# A nanobody against the copper chaperone NosL

Our target was NosL, a copper chaperone from Flavobacterium.

Target sequence: MRVLYRILLFFSFIFSLSCGSDKPQPIKLNIDSCDFCKMTISNPQFSCQIITDKGRCYKFDDLSCLLQYIRNTKIKAVYVSDYLNKNMISANDGFFVKHINFKSPMNGNIACFSNLKESKKYQSKLHTDVLNWKELTQIYKSY

Starting nanobody, numbered sequentially like the target: QVQLQESGGGLVQPGGSLRLSCAASGTFTLSWSVGWYRQAPGKERELVASISIRGKTNYAESVEGRFTISRDNVKNTLYLQMNSLKPEDTAMYYCRDSDTDSWGQGTQVTVSS

Predicted starting complex, target first:
């Protein structure tokens, strides 16, 4: 009875940790690897992550890696680093710009901005578009 | 990654028209910024027109009103309709995908009587 209670409590604690998180998890630069391309995550301007329905976190060094990974995966949340301040934001609140000048680690070259005004500066300078998360995912679902 | 092939260039008289086409492999529909550039002999390569994934266009002042850029995402093709052509439009015309910094081989446009 006492040993059985300890095993049940330990198993319950582990199960609760697996189901509990919908907040962004820390990404350990120069330690964590991209779950798609397997390269070490070293540039905080482009790091990003997903949280699955089960609360598991998958981490990426480039938004292009994340977009390829989620094509066939149901996800609870997506977090992307702001290009300028490097803070992790919800992808649903992000403004996305793509251009070769961003020079992301896997050449996906998509930068995320939490501030619309900043994203529009890059849009004008680079002669391109600003997309929201819904639009971005719709474009990338085909491939 | 992206392979680009221009066509539609040629010799045309002043005031004439040409339509350039740029065929792309595979990923052209994902490119957010694509465009046409030109280079006349002895001059720098210059932007002629660009079009974004949402269809927003940008034109060099020298061609605005005469040239029209368009993209067909189903056919994976970029077009440049050139009307009211002038001798100063004579150049090698290049298709560019700015997302991948990919260039085509070019197609020659010569406007001469």
């Amino acid at each position: 009875m006492r040993v059985l209670y300890r095993i049940l409590l330990f198993f319950s604690f582990i199960f609760s940790l697996s189901c509990g998180s919908d907040k962004p998890q820390p990404i350990k630069l120069n330690i964590d690897s991209c779950d798609f391309c397997k390269m070490t995550i070293s540039n905080p301007q482009f790091s990003c992550q997903i949280i699955t329905d089960k609360g598991r976190c998958y981490k990426f060094d480039d938004l292009s890696c994340l977009l390829q990974y989620i094509r066939n995966t149901k996800i609870k949340a997506v977090y992307v680093s702001d290009y300028l301040n490097k803070n992790m934001i919800s992808a649903n609140d992000g403004f996305f710009v793509k251009h070769i000048n961003f020079k992301s680690p896997m050449n996906g070259n998509i930068a995320c901005f939490s501030n619309l005004k900043e994203s529009k500066k890059y849009q004008s300078k680079l002669h391109t578009d600003v997309l929201n998360w819904k639009e971005l995912t719709q474009i990338y679902k085909s491939y | 990654q992206v392979q680009l092939q221009e066509s539609g260039g040629g010799l045309v008289q002043p005031g004439g028209s040409l339509r350039l086409s740029c065929a792309a492999s595979g990923t052209f529909t994902l490119s957010w910024s694509v465009g046409w550039y030109r280079q006349a002999p002895g001059k720098e390569r210059e932007l002629v027109a660009s079009i974004s994934i949402r269809g927003k266009t940008n034109y060099a002042e020298s061609v605005e009103g005469r040239f029209t850029i368009s993209r067909d995402n189903v056919k994976n093709t970029l077009y440049l309709q050139m009307n009211s052509l002038k001798p100063e439009d004579t150049a090698m015309y290049y298709c560019r995908d700015s997302d991948t910094d990919s260039w085509g081989q070019g197609t020659q446009v010569t406007v001469s009587s």

The structures and binding effects I describe, however reasonable they look, were computed and not measured.

## CDR2 and CDR3 at the interface

We began with S52N, in CDR2, and this mutant was predicted to bind better than the starting design. The binder's Ser52 had rested against the target's Thr128 and hydrogen-bonded to its Asp129. Asparagine kept that bond and leaned on Asp129 instead. The binder's Trp32 also came to touch Asp129, and its Arg54 formed a salt bridge there, so a closer fit around this acidic loop residue may explain the gain. The mutant became the reference, the design to beat.

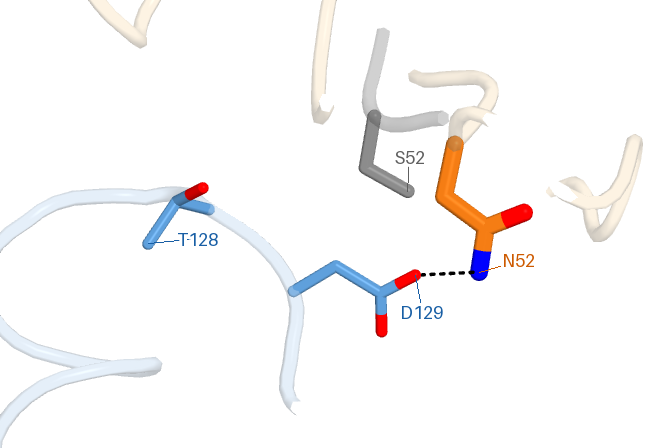
S52N beside the target's Thr128 and Asp129, with the old side chain in gray, the new one in orange and target residues in blue. Only one of the repeated predictions is pictured each time, with dashes for its possible hydrogen bonds; some don't hold up in repeat predictions, and the text doesn't count them.

Next came I53M in CDR2 together with D99P in CDR3, a pair predicted to bind far worse. The binder's Ile53 had lain against the target's Leu131 and Ile139. Its Asp99 had made a salt bridge to the target's Lys98 and a backbone-to-backbone hydrogen bond with Ile100. The mutant had no reliable placement on the target. Proline lacks a backbone NH and restricts the loop, which makes it a suspect, but methionine could have contributed too.

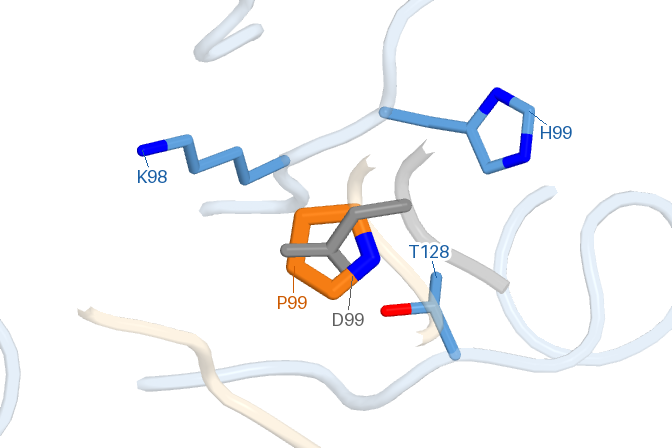
D99P, with the target's Lys98, His99 and Thr128.

With R96V, in CDR3, predicted binding stayed about the same. The binder's Arg96 had only grazed the target's His127, and valine made no lasting contact, so there was apparently little to lose in this design. The reference kept its arginine.

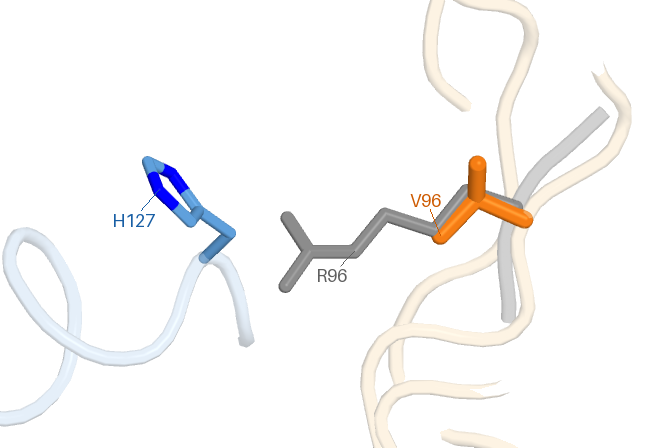
R96V and the target's His127.

The D99E mutant was predicted to bind worse. Glutamate preserved both the salt bridge to the target's Lys98 and the backbone bond with Ile100, and it also packed against Lys98. Those contacts do not explain the decline. Perhaps the extra methylene fitted less comfortably; at any rate, keeping the charge was not enough.

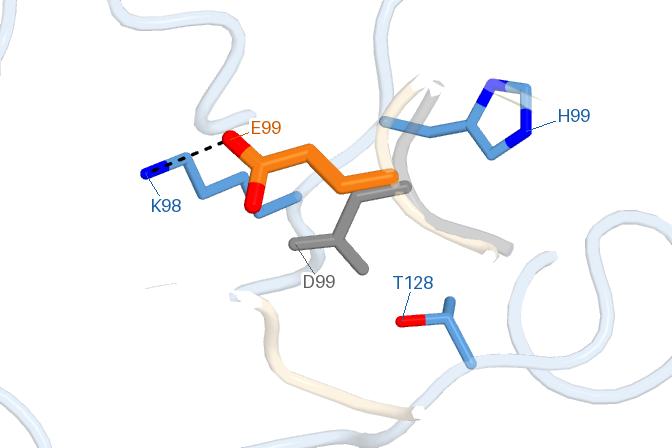
D99E among the target's Lys98, His99 and Thr128.

## CDR1, CDR2 and the target's helix

In CDR1, L30K gave a mutant predicted to bind far better. The binder's Leu30 had touched Tyr140, in a target helix, and Tyr143 just beyond it, while its backbone hydrogen-bonded to Lys98. Lysine retained only the Tyr143 contact. Elsewhere, the binder's Asp101 settled against the target's His99, and the binder's Ser98 lost a backbone bond to that histidine.

Lysine can lay its hydrocarbon stem along an aromatic ring while leaving its charge in water, which may suit this spot. Still, the contacts hardly account for so large a gain. This mutant became the reference, carrying Lys30 and Asn52.

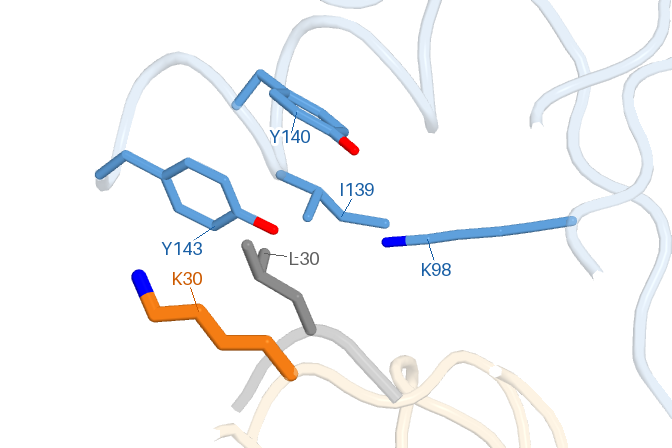
L30K, shown with the target's Lys98, Ile139, Tyr140 and Tyr143.

Back in CDR2, N52S and R54L were made together, and the mutant was predicted to bind better. Position 52 returned to serine and still touched and hydrogen-bonded to the target's Asp129. The binder's Arg54 had formed salt bridges with Asp129 and Glu135 and lain against Leu131 and Glu135. Leucine gave up the bridges, kept the packing and added Ile139, while the binder's Lys56 took over the pairing with Asp129.

Plausibly, leucine suited the greasy patch while lysine supplied the charge, though we cannot divide the credit between the substitutions. Both went into the new reference, alongside Lys30.

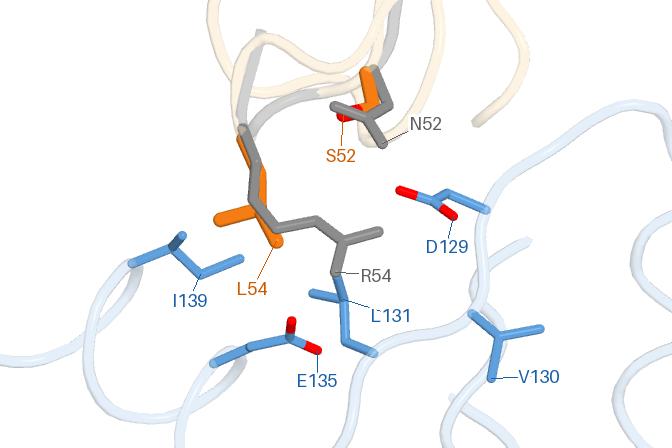
R54L and N52S, with the target's Asp129, Val130, Leu131, Glu135 and Ile139.

Combining I53L in CDR2 with D101H in CDR3 produced a mutant predicted to bind far worse. In the reference, the binder's Ile53 sat on the target's Ile139, and its Asp101 on His99. No dependable complex emerged for the mutant. One substitution moved a branch point and the other replaced an acid with a ring, and either might have upset the fit.

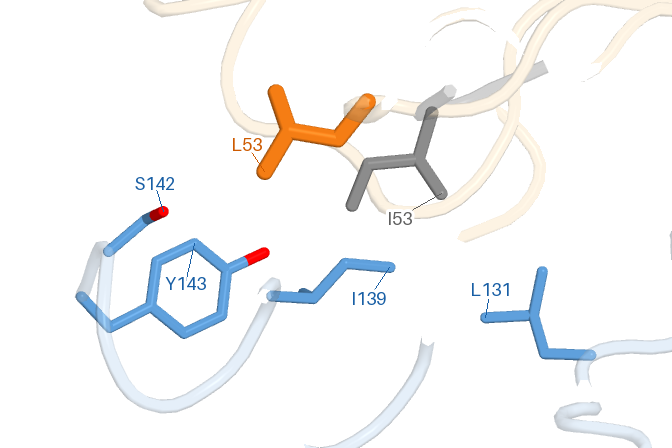
I53L near the target's Leu131, Ile139, Ser142 and Tyr143.

I53V on its own was predicted to bind about as well as the reference. Valine, branched at the beta carbon like isoleucine, still reached the target's Ile139, suggesting that the extra carbon was dispensable. Ile53 stayed.

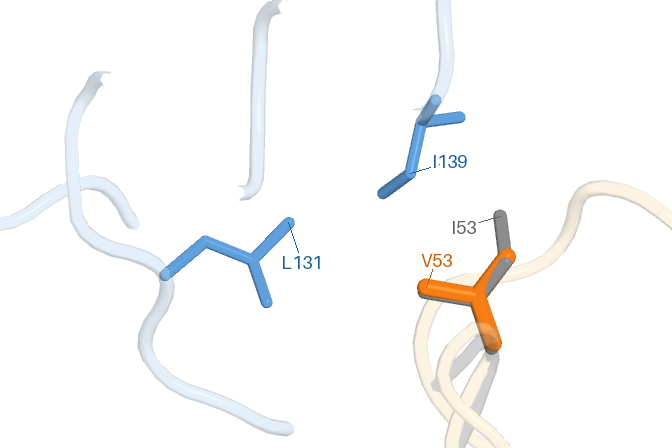
I53V, with the target's Leu131 and Ile139.

## Around the target's Lys98, His99 and Asp129

For S33T, in CDR1, the prediction was far worse binding. The binder's Ser33 had nestled against the target's Thr128, whereas threonine hydrogen-bonded to Asp129. The binder's Lys56 lost its salt bridge to Asp129. Its Ser98 exchanged a hydrogen bond to Thr128 for bonds to the target's His99 and the backbone of His127. I read this as a tight site where even one added methyl group can rearrange the neighbours.

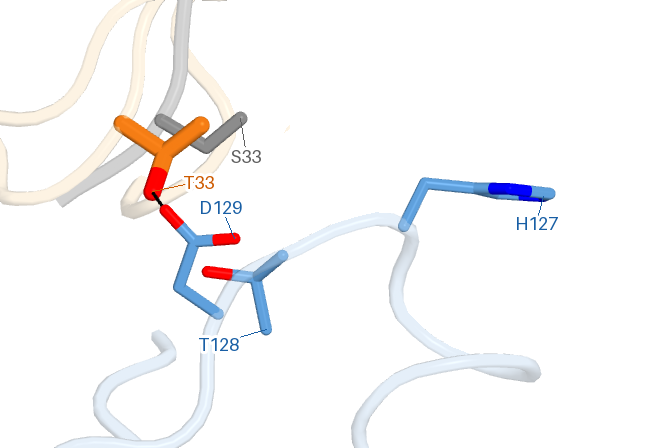
S33T beside the target's His127, Thr128 and Asp129.

The CDR3 substitution D99S was predicted to bind far worse. Serine still touched the target's Lys98 and kept the backbone bond with Ile100, but the salt bridge to Lys98 disappeared, as did the one between the binder's Lys56 and the target's Asp129. Serine is both shorter than aspartate and neutral, so this mutant alone could not separate size from charge.

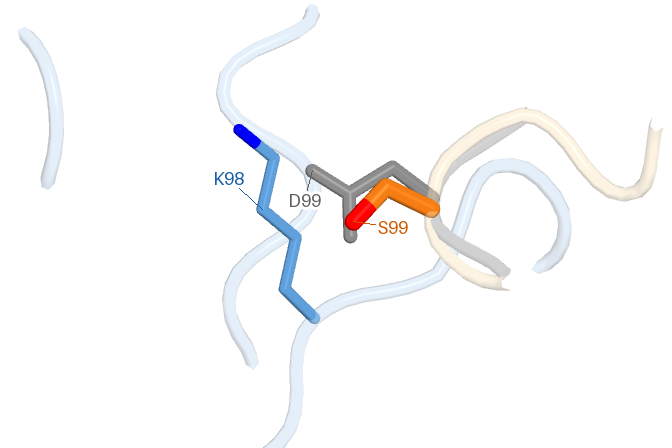
D99S and the target's Lys98.

When S52L was introduced in CDR2, the mutant was predicted to bind far worse. Leucine remained against the target's Asp129 but could not offer the hydrogen bond that serine and asparagine had both made. The binder's Lys56 also let go of Asp129, and its Ser98 lost the bond to Thr128. Crowding a carboxylate with a bulky nonpolar group probably disturbed this polar network.

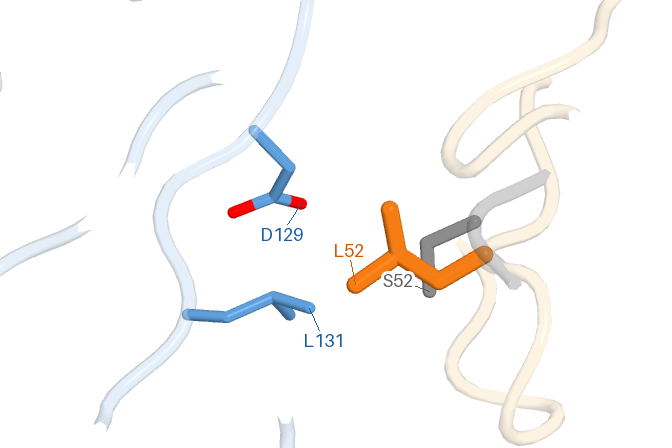
S52L, with the target's Asp129 and Leu131.

D101G, in CDR3, was also predicted to bind far worse. The binder's Asp101 had rested on the target's His99, while glycine merely brushed Ile100. Changes spread widely: the binder's Trp32 lost contact with the target's Ile110, its Leu54 with Glu135, and its Lys56 with Asp129. New contacts, from the binder's Ser33 and Leu47 to His127 and from the Leu54 backbone to Asp129, apparently did not compensate. Removing the side chain may have loosened CDR3 and let the nanobody shift.

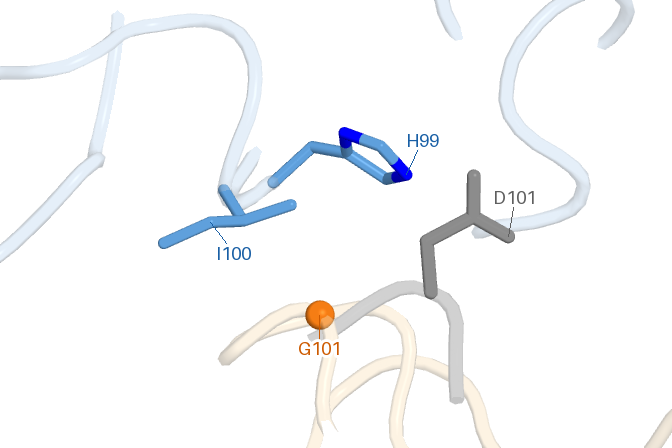
D101G near the target's His99 and Ile100.

A mutant carrying both L54D and D101N was predicted to bind far worse. At binder position 54, the leucine that had covered the target's Leu131, Glu135 and Ile139 gave way to a negative charge close to Glu135. The binder's Lys56 switched its salt bridge from Asp129 to Glu135, while its Asn101 still touched His99. Lost packing and charge repulsion are the natural explanation, although D101N was never tested alone.

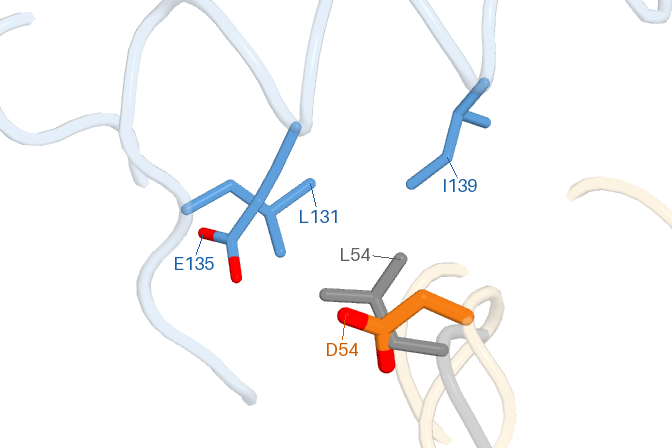
L54D, shown with the target's Leu131, Glu135 and Ile139.

## CDR3 against the target's Lys98 to Ile100

D99Y with D101W gave a mutant predicted to bind far worse. The binder's two aspartates had engaged the target's Lys98, His99 and Ile100, and with aromatic rings in their place no trustworthy pose was found. The rings may have been too bulky for this stretch, but we cannot say which mattered more.

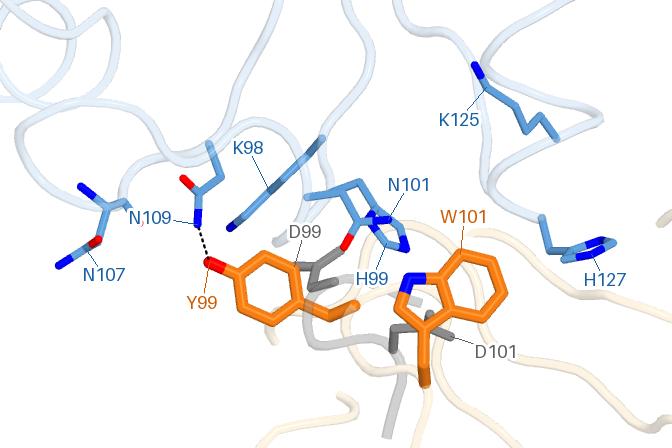
D99Y and D101W, with the target's Lys98, His99, Asn101, Asn107, Asn109, Lys125 and His127.

For D99N, predicted binding was essentially unchanged. Asparagine lost the salt bridge yet kept the packing on the target's Lys98 and the backbone bond with Ile100. Recall that glutamate kept the charge and fared worse, while the shorter serine fared far worse. Together, these suggest that aspartate's size and polar shape mattered more than its charge. The reference retained Asp99.

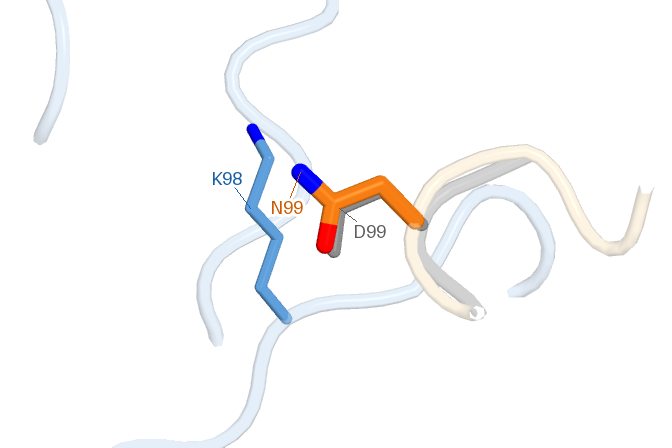
D99N and the target's Lys98.

Far worse binding was predicted for D99I. The mutant could not be placed with any certainty, so we cannot tell what became of the contacts with the target's Lys98 and Ile100. Isoleucine is nonpolar and branches next to the backbone, and either property might suit this position poorly.

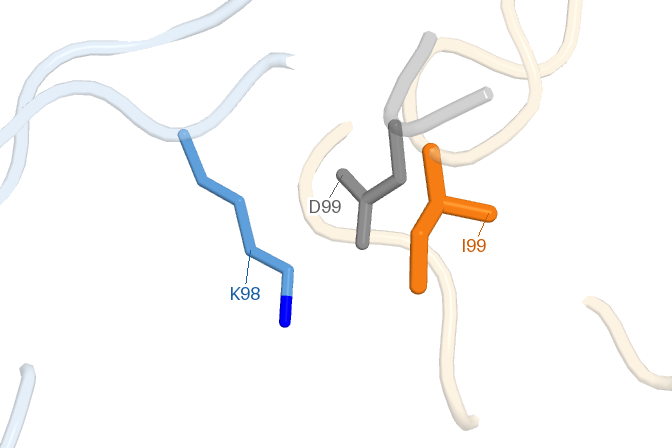
D99I, with the target's Lys98.

The D101P mutant was predicted to bind far worse. Where aspartate had touched the target's His99, proline held no stable contact. The binder's Arg96 lost hydrogen bonds it was making in this reference to the backbone of the target's Leu126 and His127, and the binder's Lys56 parted from Asp129. The binder's Trp32 gained contact with Asp129, and its Ile53 with Leu131, apparently to little avail. As with glycine, losing the His99 contact and altering the backbone's flexibility may have unsettled CDR3.

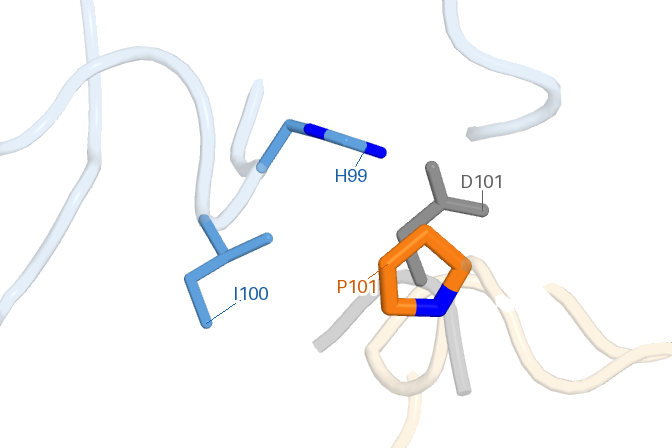
D101P beside the target's His99 and Ile100.

## What NosL asks of a binder

The best design overall was the reference established by N52S and R54L. With position 52 back at serine, it differed from the start only by L30K and R54L. It was predicted to bind far better than the starting nanobody, with a confidently modelled interface.

Its sequence: QVQLQESGGGLVQPGGSLRLSCAASGTFTKSWSVGWYRQAPGKERELVASISILGKTNYAESVEGRFTISRDNVKNTLYLQMNSLKPEDTAMYYCRDSDTDSWGQGTQVTVSS

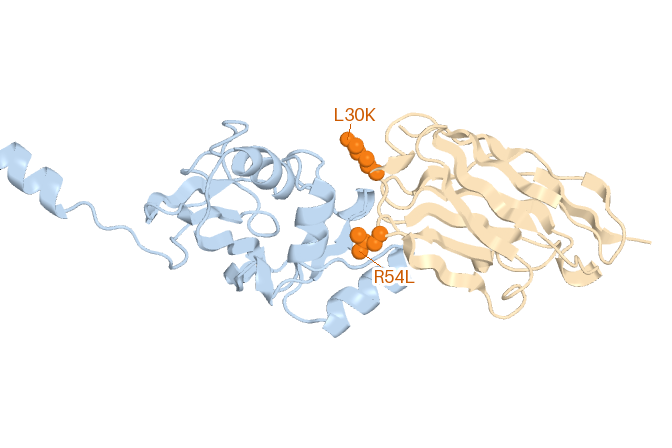
The whole final complex, with the target in pale blue, the binder in pale orange and the side chains that differ from the start as orange spheres.

So what did the predictions favor? First, nonpolar cover for the target's strand and helix surface. The binder's Trp32 lay across Phe96, Val97, Lys98, Ile110, Leu131, Leu136 and Ile139, although it was never varied. Beside it, isoleucine or valine served at binder position 53, and the best design had leucine at 54. Lysine was strongly preferred to leucine at binder position 30, for unclear reasons.

Second, they favored compact polar partners for the target's loop around Thr128 and Asp129: serine at binder position 33, serine or asparagine at 52, and Ser98 bonded to Thr128. The binder's Lys56 paired with Asp129, and many of the poorest mutants lost that bridge, whether as cause or symptom.

Third, they favored aspartate or asparagine at binder position 99, facing the target's Lys98, and keeping aspartate at 101, against its His99.

On these predictions, I would avoid added bulk at binder position 33, a large nonpolar group at 52, a longer, shorter or nonpolar side chain at 99, and glycine or proline at 101. More tentatively, I would keep negative charge away from the target's Glu135.